The target is a restriction endonuclease type IV Mrr domain-containing protein from Chloroflexales.

Target sequence: MTPASPNLSNLVREAGYKLIRIDQLRANRWLIMAESVEGKVLILAQQRPLIGAADVQDLAEQLRLTRVPIGYLLALGGRFSPEAQRTTAELRQPRIVLCGKIPPVDDAPRSAPSLEAI

Starting minibinder: SSLRDELIEDVEFYIKKMKKNGITDSKKLEEALEKFKEKGDLKTTRELRKEFRKFHNKNIKKIAKKSKDAAIVIYALKFRIERELKELLKELQ

Modelled complex:
């Protein structure tokens, strides 16, 4: 029995982004392209208990393919493994943010802020 | 819950997406998947990877010529399947 799909378009809009497209990759996994005045973001949303380092790497490959500079790995009710957290923290480019909700557009990181922040 | 179950589901969804994009010559890949579902051993995993790569490489350019967006989705599934195959082969060796 496939679980009910989350209302992803509403989540994207509530965060302040314009939804470009949602593509379902499997019953509990979606690839979302969204846009703001700052540019495009790619969201890999997953409804599963544990999100690992491989999920970070998959989003990184998609960001490289699409040339989108920032991606959100979105946990819909699950958590991130220590390996996912470490992999993300060590990644310089592309920039990936692990999140439990889509970061509001006003609070979103900018491309390459880590080079200037410290 | 298992890496084997995730791989099976991802390959099945990949085949469905390819068929949705007009690519229906998936019989050899489907047969390799069925053997993998029966045994899930090193031999059937290697054969699944071989047939998956042959099928993907044969057909991805056809998808990309018709739709860049469709190709992006197919690549997302391909990246994940390749990682799952790599991890599973590490476990089996």
């Amino acid at each position: 029995m496939t679980p009910a799909s989350p209302n992803l378009s509403n989540l994207v809009r509530e965060a302040g982004y314009k939804l470009i497209r949602i593509d379902q990759l499997r019953a509990n996994r979606w690839l979302i392209m969204a846009e703001s005045v700052e540019g495009k973001v790619l969201i890999l949303a997953q409804q599963r208990p544990l999100i690992g380092a491989a999920d970070v790497q998959d989003l990184a490959e998609q960001l490289r393919l699409t040339r989108v500079p920032i991606g959100y790995l979105l946990a819909l009710g699950g958590r991130f493994s220590p390996e996912a957290q470490r992999t993300t923290a060590e990644l310089r480019q592309p920039r990936i943010v692990l999140c439990g909700k889509i970061p509001p557009v006003d609070d979103a990181p900018r491309s390459a802020p880590s080079l200037e922040a410290i | 819950s298992s890496l084997r179950d995730e791989l099976i589901e991802d390959v099945e969804f990949y085949i469905k997406k390819m068929k949705k994009n007009g690519i229906t010559d998936s019989k050899k890949l489907e047969e390799a998947l069925e053997k993998f579902k029966e045994k899930g051993d090193l031999k059937t995993t290697r054969e699944l990877r071989k047939e998956f790569r042959k099928f993907h490489n044969k057909n991805i350019k056809k998808i990309a010529k018709k739709s860049k967006d469709a190709a992006i989705v197919i690549y997302a599934l391909k990246f994940r399947i390749e990682r799952e195959l790599k991890e599973l082969l590490k476990e089996l060796q």

Every structure and every verdict on binding here is computed, not measured.

Problem: In helix 4 of the binder, Ile72 rests against the target's Thr66. What does the substitution I72H do?

Solution: The variant is predicted to bind worse, so the starting design remains the baseline. His72 still touches Thr66, which suggests that this spot prefers an aliphatic side chain to a polar ring.

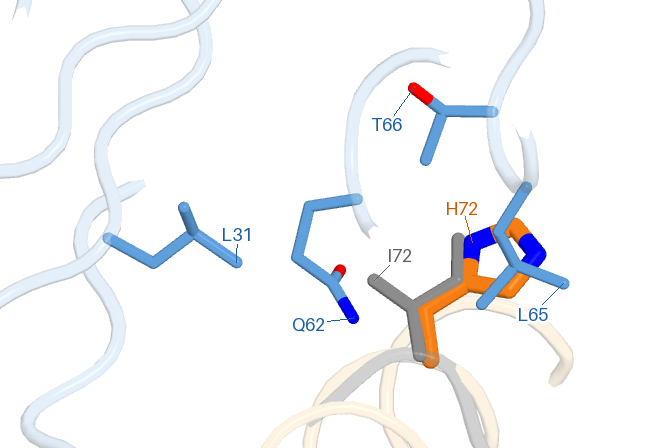
I72H, with the old side chain in gray, the new one in orange, and target Leu31, Gln62, Leu65 and Thr66 in blue. Throughout, dashed lines are the polar contacts of just the one model drawn; the text follows the consensus of the predictions, so the two can differ.

Problem: Phe79, also in binder helix 4, lies against target Glu61 and Gln62. How does F79S fare?

Solution: It is predicted to bind worse and is dropped. Ser79 makes no stable contact with the target, probably because it is too short to reach that helix.

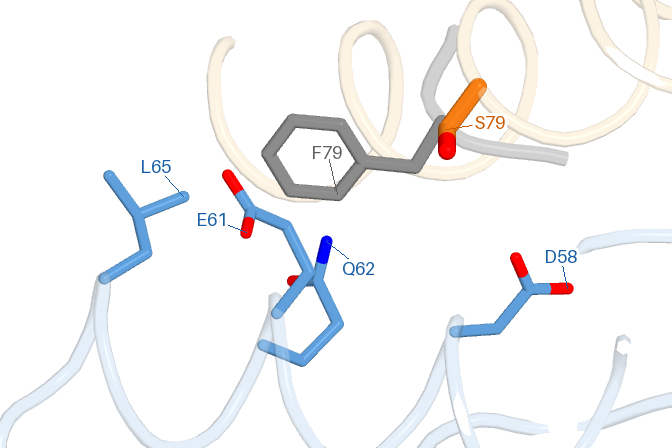
F79S beside target Asp58, Glu61, Gln62 and Leu65.

Problem: Binder Leu77, in helix 4, touches target Leu25. What follows from L77F?

Solution: This design is predicted to bind far better and becomes the baseline. Phe77 keeps the Leu25 contact, and binder Phe79 now reaches target Leu65, although some packing is lost elsewhere. The ring may cover the hydrophobic Leu25 more fully.

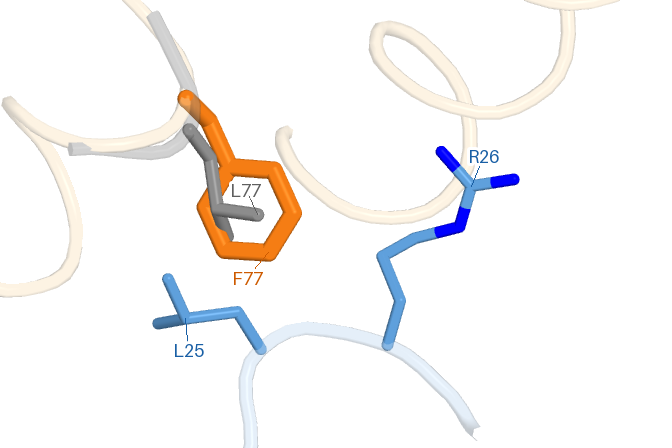
L77F with target Leu25 and Arg26.

Problem: Glu6 and Asp10, in binder helix 1, form salt bridges with target Arg26. Binder Arg80, in helix 4, touches target Arg29 and pairs with Asp58. What happens with E6K+D10Y+R80L?

Solution: The combination is predicted to bind far worse and is discarded. The binder can no longer be placed reliably on the target. Removing complementary charges is a likely cause, but no single substitution can be blamed.

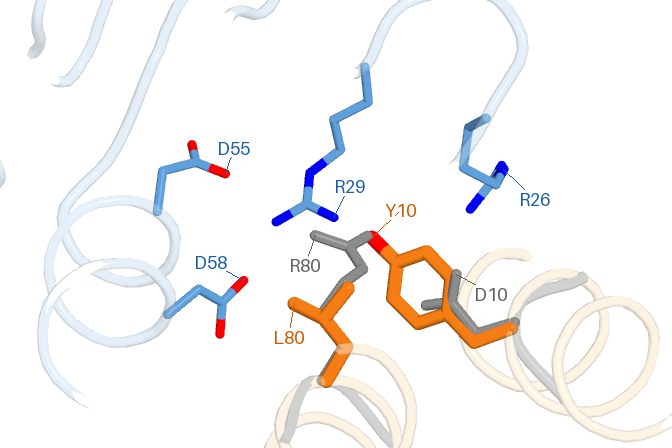
R80L and D10Y laid onto the earlier design's pose, near target Arg26, Arg29, Asp55 and Asp58.

Problem: While pairing with target Asp58, binder Arg80 sits near the like charges of target Arg26, Arg29 and Arg48. What does R80Q do?

Solution: The baseline stays, as the variant is predicted to bind far worse. Gln80 hydrogen-bonds to Arg29 but cannot form the salt bridge with Asp58. That bridge seems to outweigh any repulsion from the neighboring arginines.

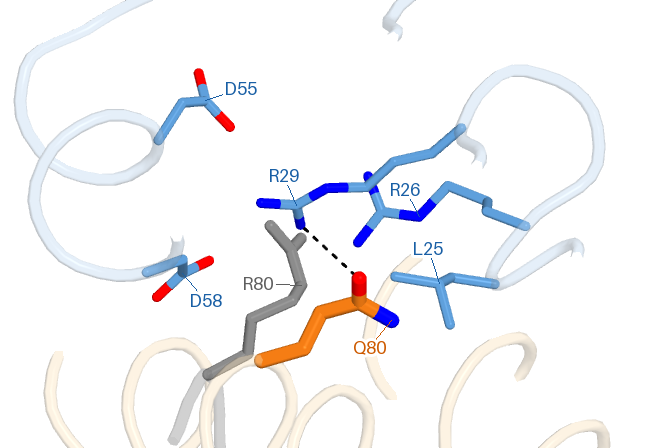
R80Q among target Arg26, Arg29, Asp55 and Asp58.

Problem: Tyr75, in binder helix 4, leans on target Leu65. What is the effect of Y75L?

Solution: With leucine, the design is predicted to bind far worse and is set aside. No dependable binding arrangement emerges, so it is only a guess that Leu65 needs the broad face of a ring.

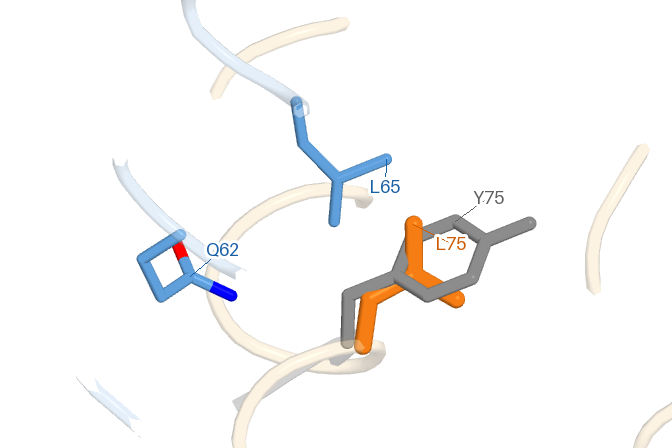
Y75L next to target Gln62 and Leu65.

Problem: Phe13, in binder helix 1, lies along target Arg26. How does F13E compare?

Solution: It is predicted to bind about as well, and the baseline keeps Phe13. Glu13 also lies against Arg26, where its opposite charge may make up for the missing ring.

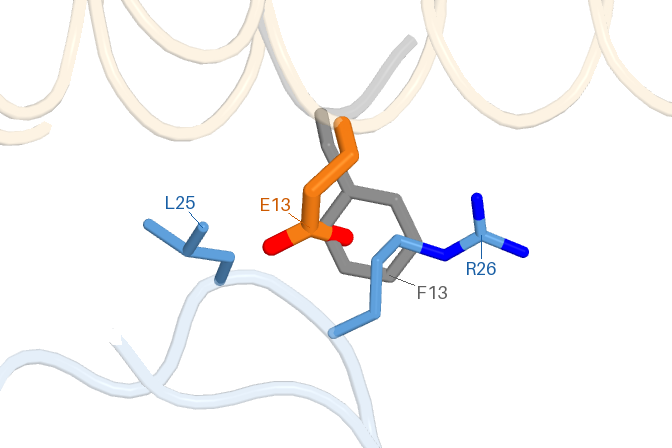
F13E with target Leu25 and Arg26.

Problem: Binder Phe77 covers target Leu25. What comes of enlarging its ring with F77W?

Solution: The tryptophan variant is predicted to bind far worse, so Phe77 stays. The binder's placement becomes uncertain, perhaps because the indole is too bulky for the space beside Leu25.

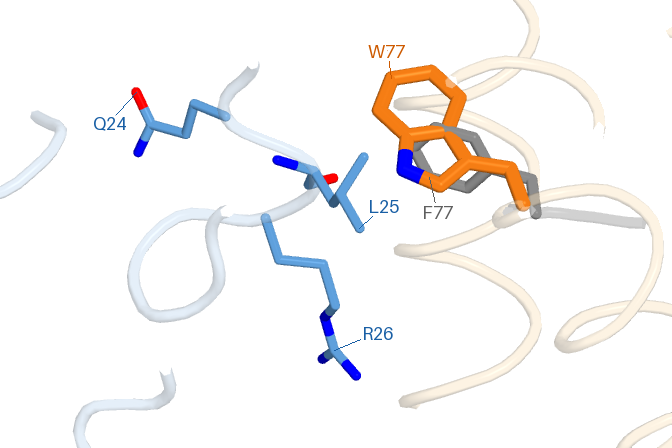
F77W beside target Gln24, Leu25 and Arg26.

Problem: Ala76, in binder helix 4, also touches target Leu25. What does A76V change?

Solution: This design is predicted to bind far worse and is not kept. Val76 touches target Leu25 and Gln62, but binder Ile72 loses its backbone hydrogen bond to Gln62, and binder Phe79 leaves target Gln62 and Leu65. The branched side chain may wedge the helices apart.

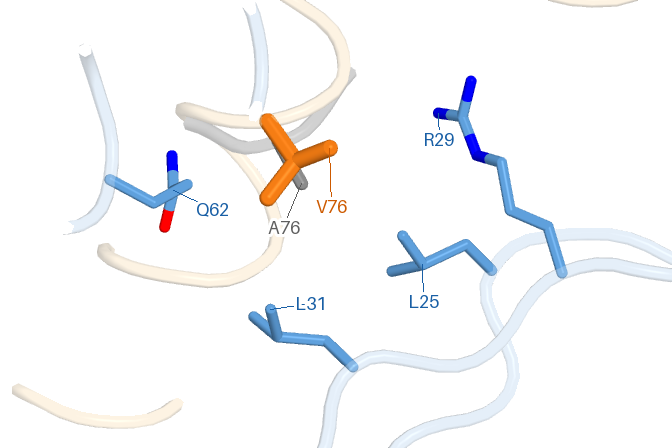
A76V among target Leu25, Arg29, Leu31 and Gln62.

Problem: Binder Glu38 (helix 2) and Arg46 (helix 3) have no lasting contact with the target, while Phe77 meets target Leu25. How does E38N+R46K+F77M fare?

Solution: The variant is predicted to bind worse, leaving the baseline unchanged. Met77 still meets Leu25, and Asn38 and Lys46 stay out of the interface. Binder Phe13 and Ala76 gain contacts while Glu9 and Phe79 lose some. The binder may have shifted, but this step cannot show which substitution is responsible.

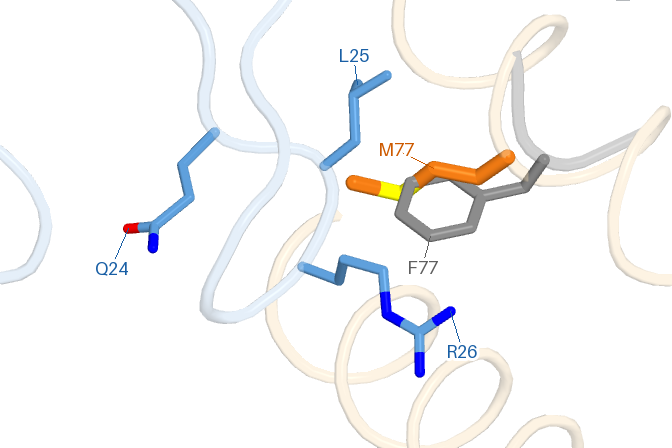
F77M near target Gln24, Leu25 and Arg26.

Problem: Binder Phe79 now spans target Glu61, Gln62 and Leu65. What happens with F79I?

Solution: The design is predicted to bind better, and F79I joins L77F in the baseline. Ile79 sits against target Asp58, Glu61 and Gln62. Among other shifts, binder Lys17 gains a salt bridge with target Asp23, while binder Asp69 loses one with target Arg21. Isoleucine plausibly fits this helix more snugly than phenylalanine while offering the nonpolar surface that serine lacks.

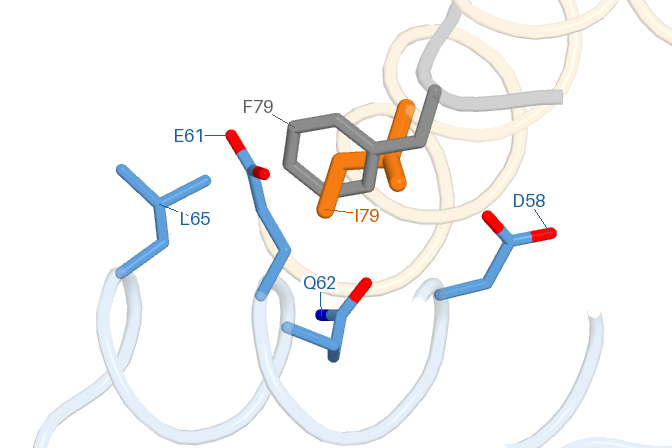
F79I against target Asp58, Glu61, Gln62 and Leu65.

Problem: On this baseline, binder Phe77 still contacts target Leu25. What does F77M do alone?

Solution: The variant is predicted to bind about equally well, and Phe77 is retained. Met77 keeps the Leu25 contact, so a long, flexible hydrophobic side chain can apparently stand in for the ring. Because the baseline has changed, this does not settle its part in E38N+R46K+F77M.

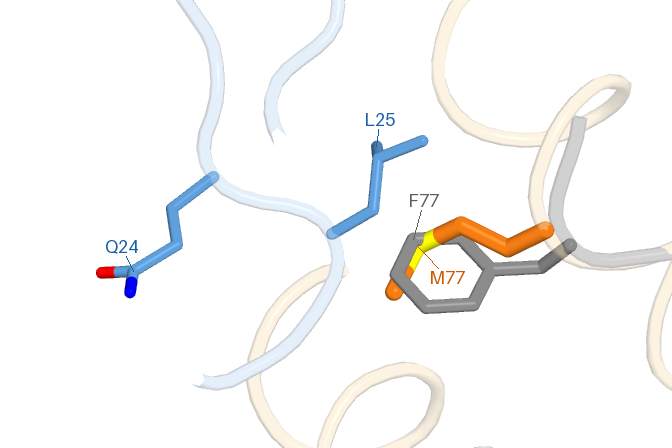
F77M with target Gln24 and Leu25.

Problem: Glu9, in binder helix 1, lies against target Arg26 and forms a salt bridge with it. Binder Ser1 (at the N-terminus) and Glu84 (helix 4) make no consistent target contact. What follows from S1Q+E9L+E84D?

Solution: This combination is predicted to bind far worse and is dropped. Leu9 still touches Arg26, while Gln1 and Asp84 remain unengaged. The lost salt bridge is a plausible cause, though the step does not isolate it.

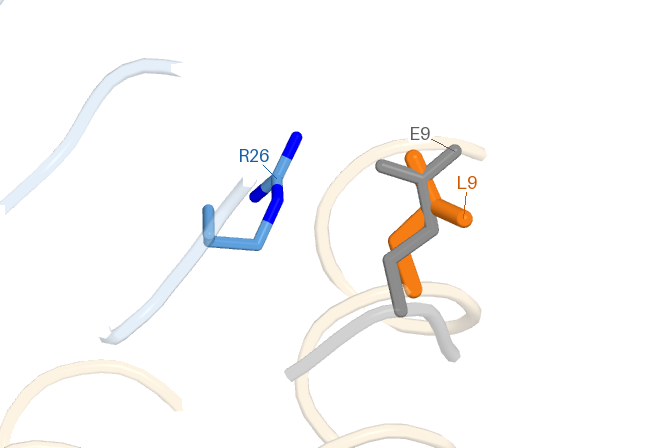
E9L beside target Arg26.

Problem: Binder Ile72 now touches target Met33 and Thr66, and its backbone hydrogen-bonds to target Gln62. What is the effect of I72E?

Solution: The design is predicted to bind far worse, so Ile72 stays. No trustworthy complex is modelled. Burying a charge near Met33 is probably costly, in keeping with the milder setback from polar histidine.

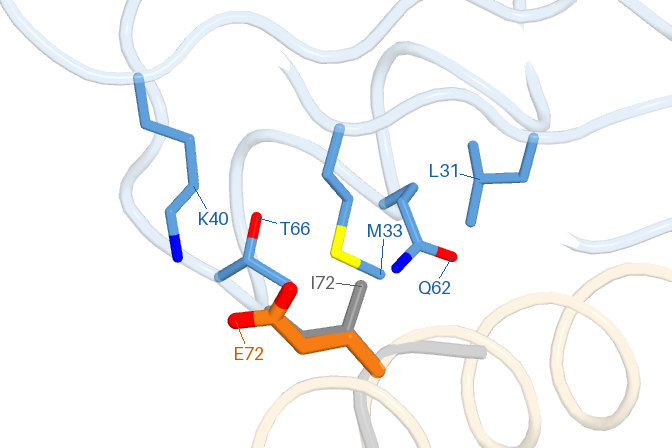
I72E laid onto the earlier design's pose, with target Leu31, Met33, Lys40, Gln62 and Thr66.

Problem: Binder Phe77 presents its ring to target Leu25. How does F77S compare?

Solution: With serine, the binder is predicted to bind far worse, and the baseline holds. Ser77 only grazes Leu25, so a small polar group likely leaves that hydrophobic surface poorly covered.

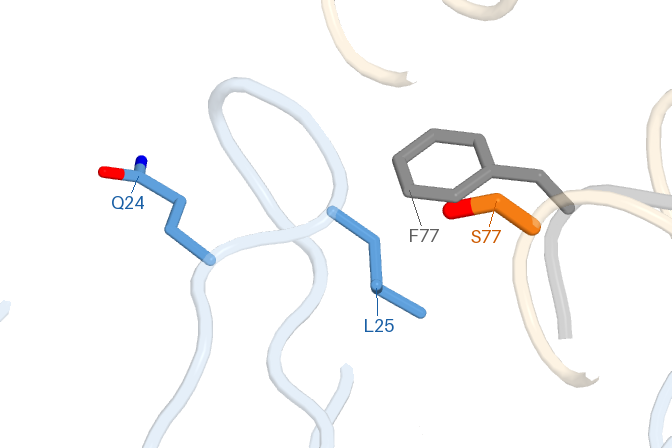
F77S near target Gln24 and Leu25.

Problem: Binder Glu6 forms a salt bridge with target Arg26, binder Asp10 pairs with target Arg26 and Arg29, and binder Glu84 has no regular partner on the target. What does E6D+D10S+E84D do?

Solution: The result is predicted to bind better and becomes the baseline. Asp6 keeps the salt bridge and now also presses against Arg26, which Ser10 touches and Asp84 just brushes. Binder Glu9 trades its Arg26 salt bridge for a hydrogen bond to the backbone of target Ala27. Shorter side chains may let helix 1 settle closer, but the credit belongs to the set.

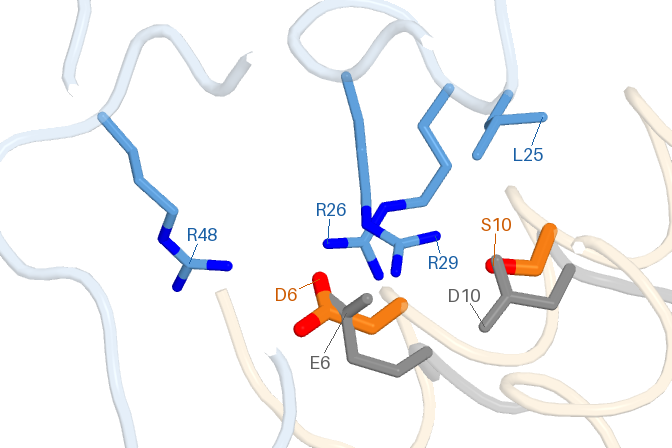
E6D and D10S with target Leu25, Arg26, Arg29 and Arg48.

Problem: Binder Phe13 now stretches across target Gln24, Leu25, Arg26 and Ala27. What comes of F13L?

Solution: It is predicted to bind worse and is not adopted. Leu13 reaches only Arg26, probably because it lacks the breadth of the ring, and unlike glutamate it has no charge to offer in exchange.

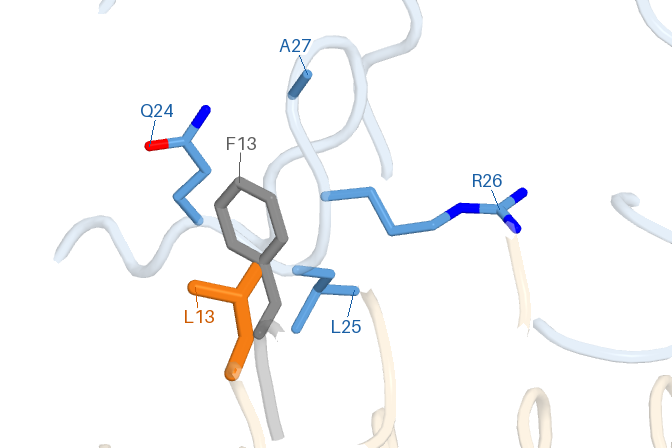
F13L alongside target Gln24, Leu25, Arg26 and Ala27.

The best design overall carries E6D+D10S+L77F+F79I+E84D. It is predicted to bind far better than the start, with a confidently modelled interface.

Final sequence: SSLRDDLIESVEFYIKKMKKNGITDSKKLEEALEKFKEKGDLKTTRELRKEFRKFHNKNIKKIAKKSKDAAIVIYAFKIRIERDLKELLKELQ

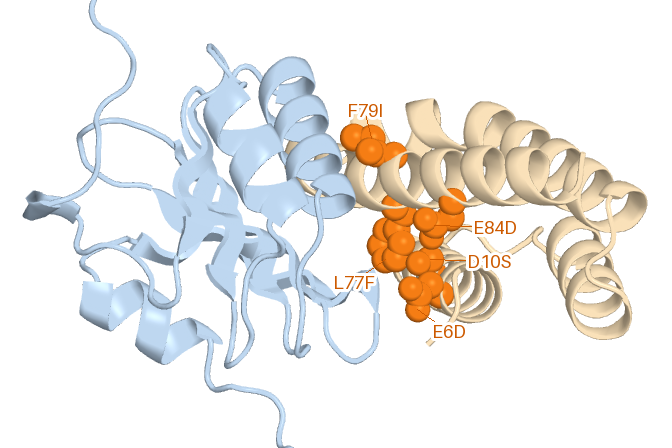
The final complex, with the target in pale blue, the binder in pale orange and side chains that differ from the start as orange spheres.

The predictions favor a binder whose helix 4 brings closely fitted hydrophobic side chains to this target. Against target Leu25, they favor phenylalanine at binder position 77, with methionine comparable in one setting, and a small alanine at 76. Along the target helix from Asp58 to Thr66, they favor isoleucine at binder positions 72 and 79 and tyrosine at 75.

Around this core, the predictions favor complementary charge. Binder Arg80 pairs with target Asp55 and Asp58, and binder Arg83, which no step varies, pairs with target Asp58 and Glu61. In binder helix 1, the favored set is Asp6, Glu9 and Ser10 around target Arg26, with Phe13 covering the adjoining stretch, although glutamate at 13 does as well on an earlier baseline.

The choices to avoid in the binder, by these predictions, are serine at 77 or 79, histidine or glutamate at 72, extra bulk at 76, tryptophan at 77, leucine in place of the rings at 13 or 75, and loss of the charge at 80. Combinations that remove the acid at 6 or 9 also fare poorly, though neither change is tested alone.